# Mutational analysis of a minibinder against a PepSY domain-containing protein

The binder covered the edge of a β-sheet and an adjacent helical surface on a PepSY domain-containing protein from an Ignavibacteria bacterium. This site combines exposed backbone groups and nonpolar side chains with a border of charged residues.

Target: MNSFFATFVVALFLFHQPLNAHLSSGHFLTDSTQSHLTSSSDNEITEAISITSLALEGKIIKAEKKFAKERTFWEVEVISPTGSTVELQVSTEEDKILAIIAEEGPFDYELIVADALKKFSEVRAQAESVSASKVLKWKLVESKSGMQYHFWMFTKGGAAQLKIDAVTGERIMKKSAKKKK

Starting 71-residue minibinder: SDDDVELLPELYRRRGDRGLQRIRLYRRRDRDRGDRDRVDRLEIDNPPDDVEELLENVLEALREARRRARR

Predicted complex (target, then binder):
């Protein structure tokens, strides 16, 4: 009962700000709300949630700080509107998404990661067309040459992986597929 | 992994027609006892649909955890 009043005070403070939940990007955090944060971890958690919510519609159920590949990032778990789990790896230091991982469908959502990237829905459809198979899981990852979509499916030849350049939409081929190129 | 985290005191947030939201905060157990106000993992049961409400609830949970740590 008493904790409800504390929530009410916080809601009034943030509700006075015109930055209502639509989060028209990151400008929300330049207000007086930002000035009330006293710990860098408080700022990191809310920033990771904000970056995630702009990228994918859904319910955020978990956020965990991780260290891998000499980088610190937040692993954020989202339940999509159709009930599938999506993991985003978010760098608050670099203010960007490092990876997105979806181990199971449905994949009937869209992602807003960056203007330069091809839309997930379009690239998924391309992967399914090229392979004549349904995608079983996918990732968006950073590689040496930039961001790539990785798709896994079962084809006539068994389990397969397809890689597509996220900027150009071009399929990435292994060098062992010998050609005179 | 879960082996090396500790659960901070649980905070219950909202009641009424939206059901009970539970926010769980965790801190990784470091050998050097680093920043004791640090929160390394957040788990949310029954999160609100509205992102602004979610952020408000998370911020309040973080502040409450800090208040309890200071006593």
């Amino acid at each position: 009962m008493n904790s409800f009043f504390a929530t009410f005070v916080v809601a009034l403070f943030l509700f006075h700000q015109p930055l209502n939940a639509h989060l028209s990007s990151g400008h929300f955090l330049t207000d007086s709300t930002q000035s009330h944060l006293t710990s860098s971890s408080d700022n990191e958690i809310t920033e990771a949630i904000s970056i995630t919510s702009l990228a994918l519609e859904g319910k955020i159920i978990k956020a965990e700080k991780k260290f891998a590949k000499e980088r610190t990032f937040w692993e954020v778990e989202v339940i999509s509107p159709t009930g599938s789990t999506v993991e985003l790896q978010v760098s608050t230091e670099e203010d960007k998404i490092l990876a997105i991982i979806a181990e199971e469908g449905p994949f009937d959502y869209e992602l807003i990661v960056a203007d330069a990237l091809k839309k997930f829905s379009e690239v998924r459809a391309q992967a399914e067309s090229v392979s004549a198979s349904k995608v079983l899981k996918w990732k968006l990852v950073e590689s040496k040459s930039g961001m790539q979509y990785h798709f896994w499916m079962f084809t006539k030849g068994g389990a397969a992986q397809l890689k597509i350049d996220a900027v150009t939409g071009e399929r990435i081929m292994k060098k062992s597929a010998k050609k005179k190129k | 992994s879960d082996d090396d985290v500790e659960l901070l005191p649980e905070l219950y947030r909202r009641r009424g027609d939206r059901g009970l939201q539970r926010i769980r905060l965790y801190r990784r157990r470091d050998r050097d006892r680093g920043d004791r106000d640090r929160v390394d993992r957040l788990e949310i049961d029954n999160p609100p649909d509205d992102v602004e409400e979610l952020l408000e609830n998370v911020l309040e949970a973080l502040r409450e955890a800090r208040r309890r740590a200071r006593r």

All structures and effects on binding were predicted by computer rather than measured.

In the starting complex, the binder's third strand extended the target's sheet, with Asp40, Leu42 and Ile44 forming backbone hydrogen bonds to target Lys65, Ala63 and Ile61, respectively. The binder's helix lay along the target's helical surface from Asp42 to Ser53. Salt bridges joined binder Arg28 and Arg41 to target Glu64, binder Asp49 to target Lys59, and binder Arg66 to target Asp42. Each variant was built on, and compared with, the best binder so far, called the current lead.

## 1. E60P

E60P gave stronger predicted binding and became the current lead. Neither glutamate nor proline at this helical position made steady contact with the target. The pose shifted: binder Arg41 moved away from the like-charged target Lys62, binder Val58 left target Ile49, and binder Asp4 approached target Glu64. Proline usually disrupts helices, and these mixed changes did not clearly explain the gain.

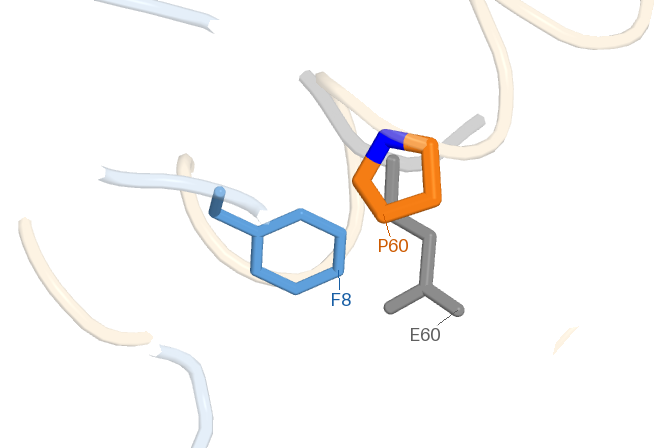
E60P is shown with the old binder laid onto the new pose, the old side chain in gray, the new one in orange and target Phe8 in blue. Each close-up shows one of several predicted models, with close polar atoms joined by dashes; the text counts only contacts that most of the models share.

## 2. D40E+R41K+I44S+V51A

Predicted binding was much weaker with D40E+R41K+I44S+V51A, and no reliable pose emerged. Three mutations fell in the pairing strand, where Arg41 had rested against target Lys62 and Glu64, and Ile44 against target Ile61. The fourth shortened a helical side chain facing target Ser53. Loss of nonpolar surface may have contributed, but no single mutation could be blamed.

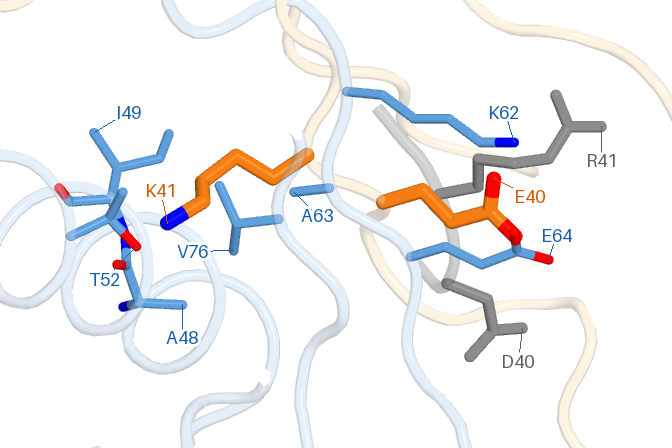
R41K and D40E are overlaid on the earlier pose, with target residues including Lys62, Ala63 and Glu64.

## 3. V5L+L11N+G34D+P60E

V5L+L11N+G34D+P60E had a positive predicted effect and was carried forward, restoring Glu60. In the first strand, Leu5 grazed target Glu64, whereas Val5 had no steady contact. The other mutated positions stayed off the interface. Binder Leu42 settled against target Ala63, while binder Pro47 and Leu54 lost contact with target Ile60 and Ile49, respectively. The source of the improvement remained unresolved.

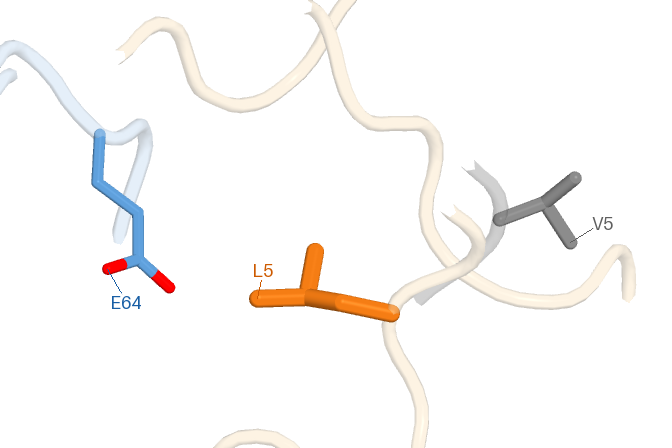
V5L is shown with target Glu64, the old binder laid onto the new pose.

## 4. E43M+R68E

E43M+R68E left predicted binding about the same and was not retained. In the pairing strand, Glu43 had only brushed target Ile61 and Lys62, whereas Met43 lay against Lys62. Helical position 68 made no steady target contact with either charge.

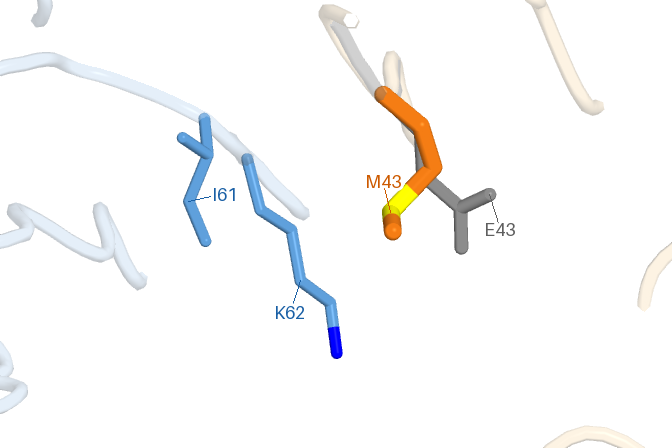
E43M is shown with target Ile61 and Lys62.

## 5. D3E+E43M

The predicted effect of D3E+E43M was neutral, so the current lead stood. Met43 again rested on target Lys62. Loop position 3, near the binder's amino terminus, kept its negative charge and stayed off the interface.

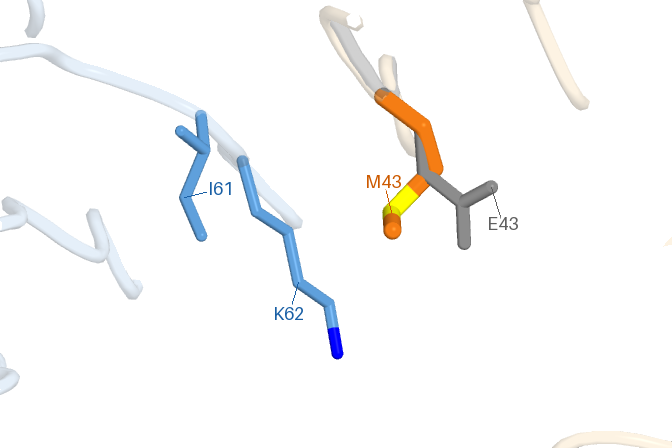
Target Ile61 and Lys62 appear with E43M, the old binder laid onto the new pose.

## 6. E43M

Alone, E43M made no appreciable difference to predicted binding and was set aside. Methionine can lie along the hydrocarbon portion of a lysine, but its closer contact with target Lys62 brought no net benefit. This result suggested that R68E and D3E had also been roughly neutral.

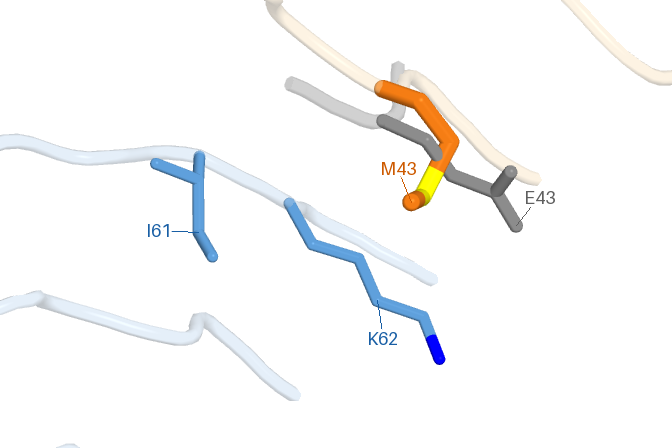
The single mutation E43M is drawn with target Ile61 and Lys62.

## 7. P47E

P47E weakened predicted binding. Pro47, in the loop between the pairing strand and the helix, had leaned against target Lys59. Glutamate kept that contact, reached target Ile60 and hydrogen-bonded to its backbone. These additions did not explain the decline, although proline's rigid ring may have held the loop in a useful shape.

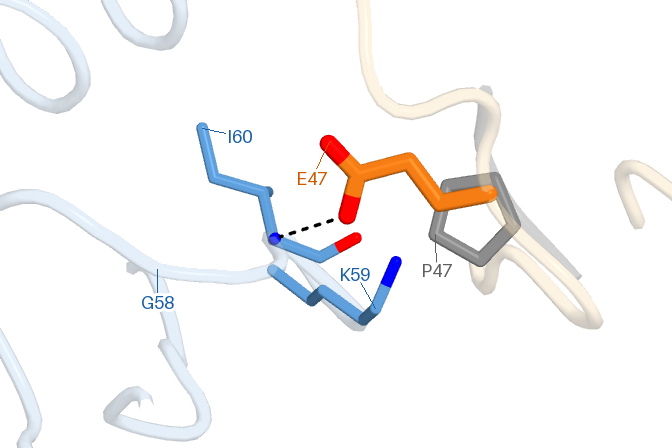
P47E is shown with target Gly58, Lys59 and Ile60, the old binder laid onto the new pose.

## 8. R18L+R33K+I44M+D49E

For R18L+R33K+I44M+D49E, the predicted effect was negative. Glu49 lost the salt bridge that the shorter aspartate had made from its loop to target Lys59. Met44 kept the backbone bond to target Ile61 and also touched Ile60, but binder Leu42 no longer nestled against target Ala63. Leu18 removed a second-strand positive charge near target Lys59, and loop position 33 remained out of contact. The lost interactions may have outweighed any relief of repulsion.

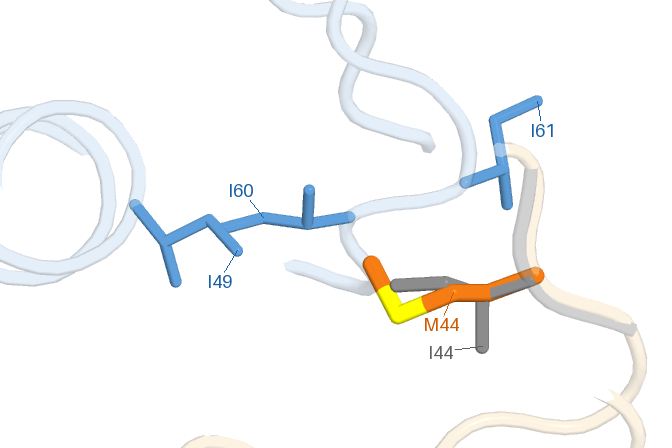
I44M appears with target Ile49, Ile60 and Ile61, the old binder laid onto the new pose.

## 9. R41H

With R41H, predicted binding was weaker. Histidine in the pairing strand still contacted target Lys62 and Glu64, but a hydrogen bond replaced the salt bridge to Glu64. Because histidine is shorter and mostly uncharged, this isolated change suggested that arginine's reach and charge were worth the cost of sitting near Lys62.

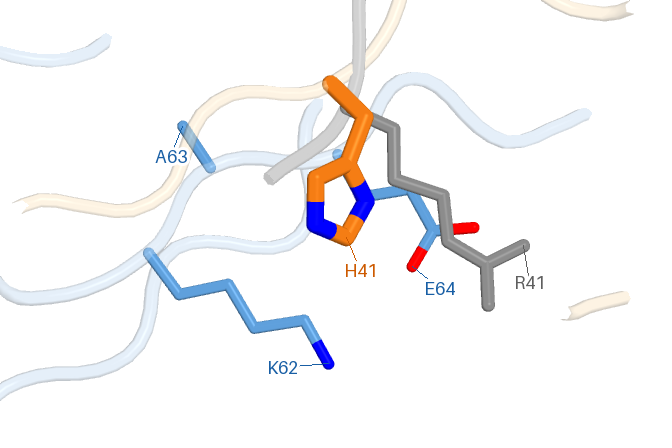
R41H is shown with target Lys62, Ala63 and Glu64.

## 10. V39M+V51A+L59M+L62V

V39M+V51A+L59M+L62V was predicted to bind more weakly than the current lead. Loop residue Met39 and helical Met59 preserved contacts with target Ile45 and Thr46, respectively. The shortened helical side chains reached less far: Ala51 only skimmed target Ser53, and Val62 traded target Asp42 and Ile45 for a glancing contact with Asn43. Salt bridges from binder Arg41 to target Glu64 and binder Arg66 to target Asp42 also disappeared, consistent with a looser fit.

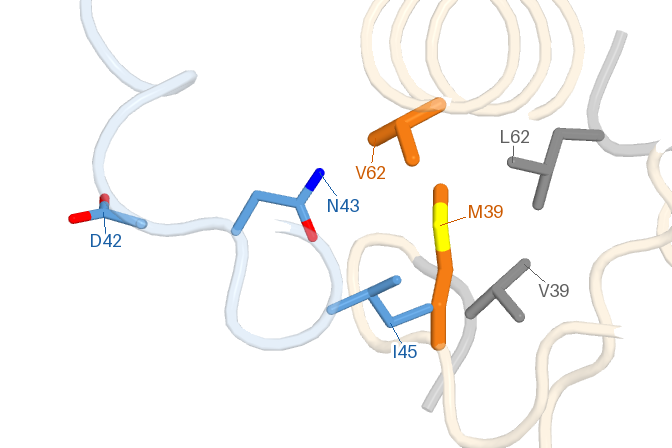
V39M and L62V are drawn with target Asp42, Asn43 and Ile45.

## 11. L5E+R28E+R36D+N57D

L5E+R28E+R36D+N57D had a negative predicted effect. Replacing Arg28 in the second strand removed its salt bridge to target Glu64 and its hydrogen bond to the backbone of target Lys65. Position 5 lost its light contact with Glu64, while positions 36 and 57 stayed off the interface. The pose shifted, and binder Arg41 also lost its salt bridge. The added negative charge probably suited the surroundings of Glu64 poorly.

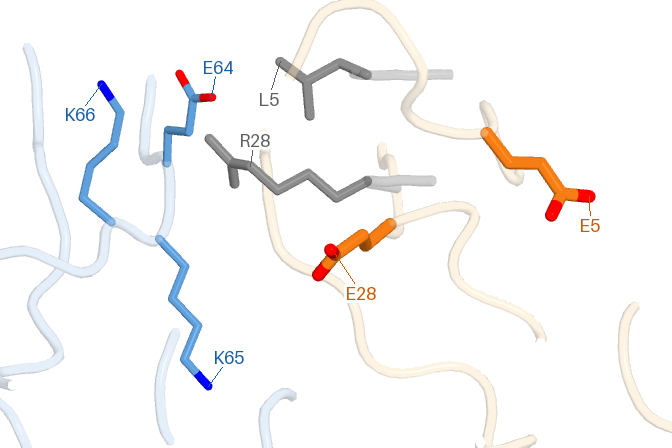
R28E and L5E are shown with target Glu64, Lys65 and Lys66.

## 12. R33W+R66H

Predicted binding was essentially unchanged by R33W+R66H, which was not kept. Near the end of the helix, His66 rested against target Asp42 and hydrogen-bonded to it, perhaps compensating for the lost salt bridge. Loop position 33 made no steady contact as either arginine or tryptophan.

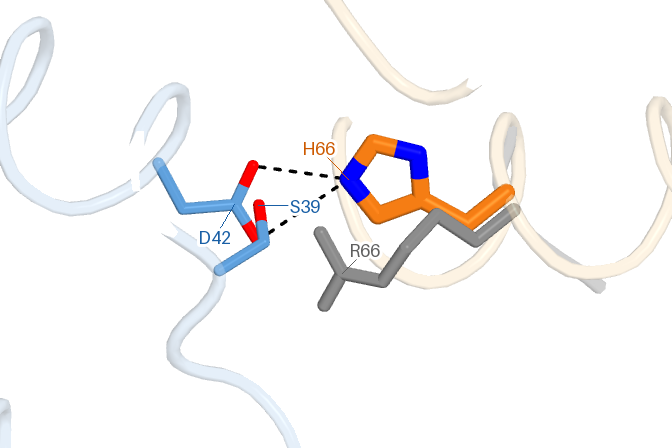
R66H appears with target Ser39 and Asp42, the old binder laid onto the new pose.

## 13. P9F+L55I

P9F+L55I strengthened predicted binding and became the current lead. Helical Ile55 contacted target Thr46 and Ile49, as leucine had, and first-strand position 9 stayed off the interface. Binder Leu62 lost contact with target Ile45, so the contacts offered no clear explanation. Removing proline may have regularized the strand, or isoleucine may have fitted the target helix better, but neither mutation was tested alone.

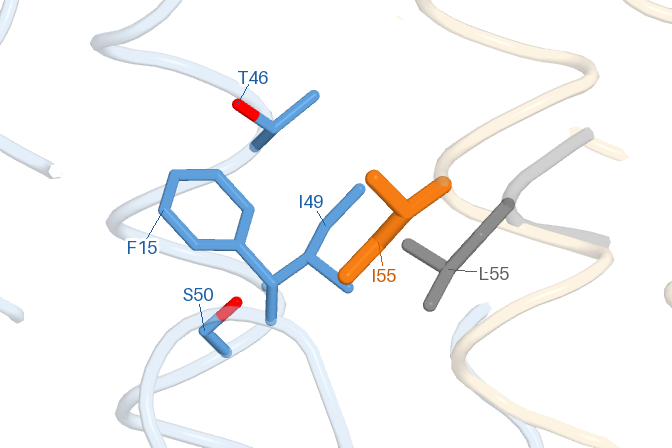
L55I is shown with target Phe15, Thr46, Ile49 and Ser50.

## 14. V39I+D40I+I44V+N57M

The predicted effect of V39I+D40I+I44V+N57M was negative. Backbone pairing persisted, Ile39 still touched target Ile45, and Ile40 added contact with target Lys65. Position 57 remained uninvolved. However, the smaller Val44 no longer nestled against target Ile61, the pose shifted, and binder Arg28 lost its salt bridge to target Glu64. Either loss could have contributed.

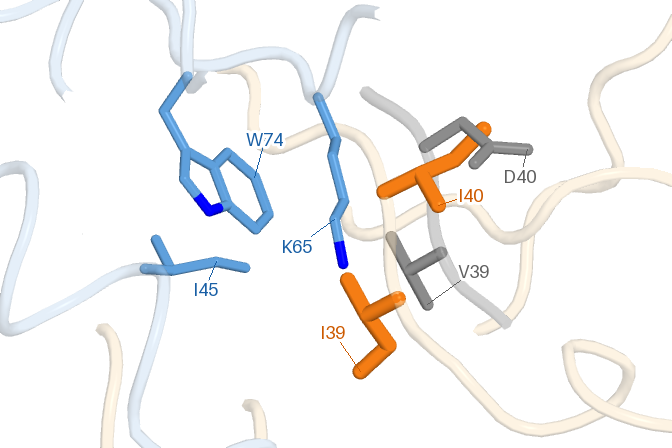
D40I and V39I are drawn with target Ile45, Lys65 and Trp74.

## 15. R41E+D49E

R41E+D49E made predicted binding much weaker, and the binder could not be placed with confidence. Arg41 and Asp49 had formed salt bridges to target Glu64 and Lys59, respectively. Glu41 would be expected to repel Glu64, and Glu49 had failed to keep its bridge in variant 8, so both anchors may have been lost.

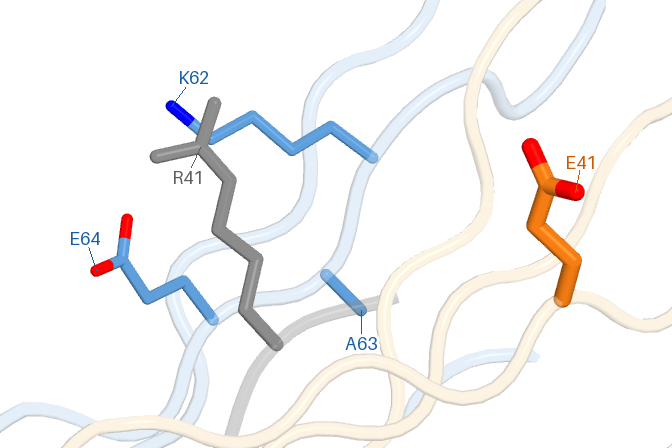
R41E is overlaid on the earlier pose with target Lys62, Ala63 and Glu64.

## 16. R33Q+R41L+I44T+L62I

A large negative predicted effect followed R33Q+R41L+I44T+L62I, with no dependable pose. Leu41 could not form a salt bridge to target Glu64, and Thr44 offered less nonpolar surface to target Ile61. Leu62 had touched target Asp42, whereas Arg33 had no steady partner. The pairing-strand changes were plausible causes, though their effects were not separated.

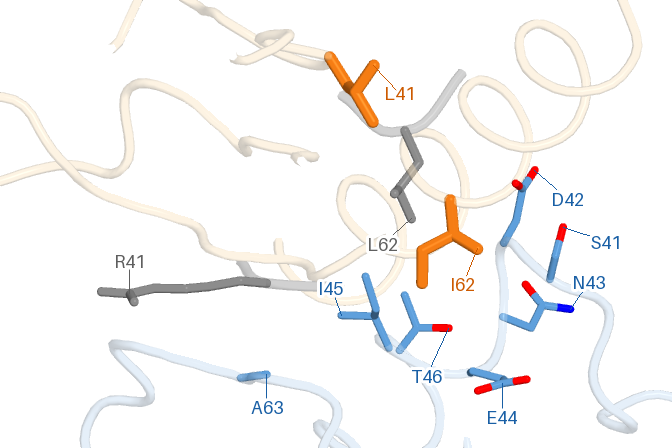
R41L and L62I are overlaid on the earlier pose, with target residues including Asp42, Ile45, Thr46 and Ala63.

## 17. D40S+E43Y+I44Y+R66I

With D40S+E43Y+I44Y+R66I, predicted binding was far weaker. Ser40 and Tyr44 retained their backbone bonds in a shifted pose, but Tyr44 lost isoleucine's close fit against target Ile61. Tyr43 met target Lys62 as binder Arg41 withdrew from it. Ile66 touched target Asp42 without a salt bridge. Renewed contacts between the binder's helix and target Ile45 and Ile49 apparently could not compensate.

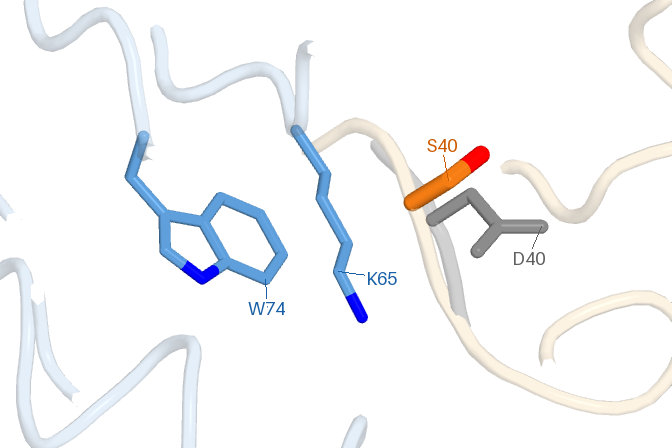
D40S is shown with target Lys65 and Trp74, the old binder laid onto the new pose.

## Final design and interface preferences

Variant 13 was the best design overall, carrying V5L+P9F+L11N+G34D+L55I relative to the start. Its predicted binding was much stronger than that of the starting design, and its interface was modelled with confidence.

Final sequence: SDDDLELLFENYRRRGDRGLQRIRLYRRRDRDRDDRDRVDRLEIDNPPDDVEELIENVLEALREARRRARR

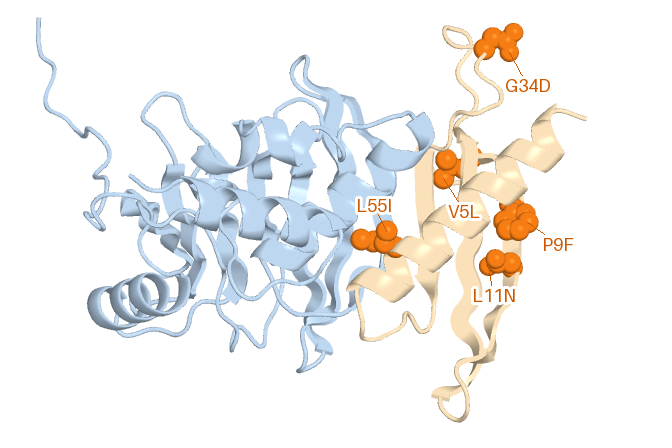
The final complex is shown with the target in pale blue, the binder in pale orange and side chains that differ from the start as orange spheres.

The predictions favored a binder strand paired with the target's sheet through positions 40, 42 and 44, with Leu42 against target Ile45 and Ala63, and Ile44 against target Ile61. Every variant replacing Ile44 fared worse, although each carried other mutations. Aliphatic side chains at binder positions 39, 51, 55, 59 and 62 covered the target's helical surface, and proline was preferred to glutamate at loop position 47.

Complementary charges completed the modelled interface: binder Arg28 and Arg41 for target Glu64, Asp49 for target Lys59, and Arg66 for target Asp42. Of these, only Arg41 was supported by an isolated mutation. Position 66 appeared to tolerate a hydrogen-bonding histidine, and position 43 accepted glutamate or methionine. Largely on the evidence of combined mutations, the predictions argued against placing acidic residues opposite target Glu64, lengthening binder Asp49, or shrinking the nonpolar side chains at binder positions 44, 51 and 62.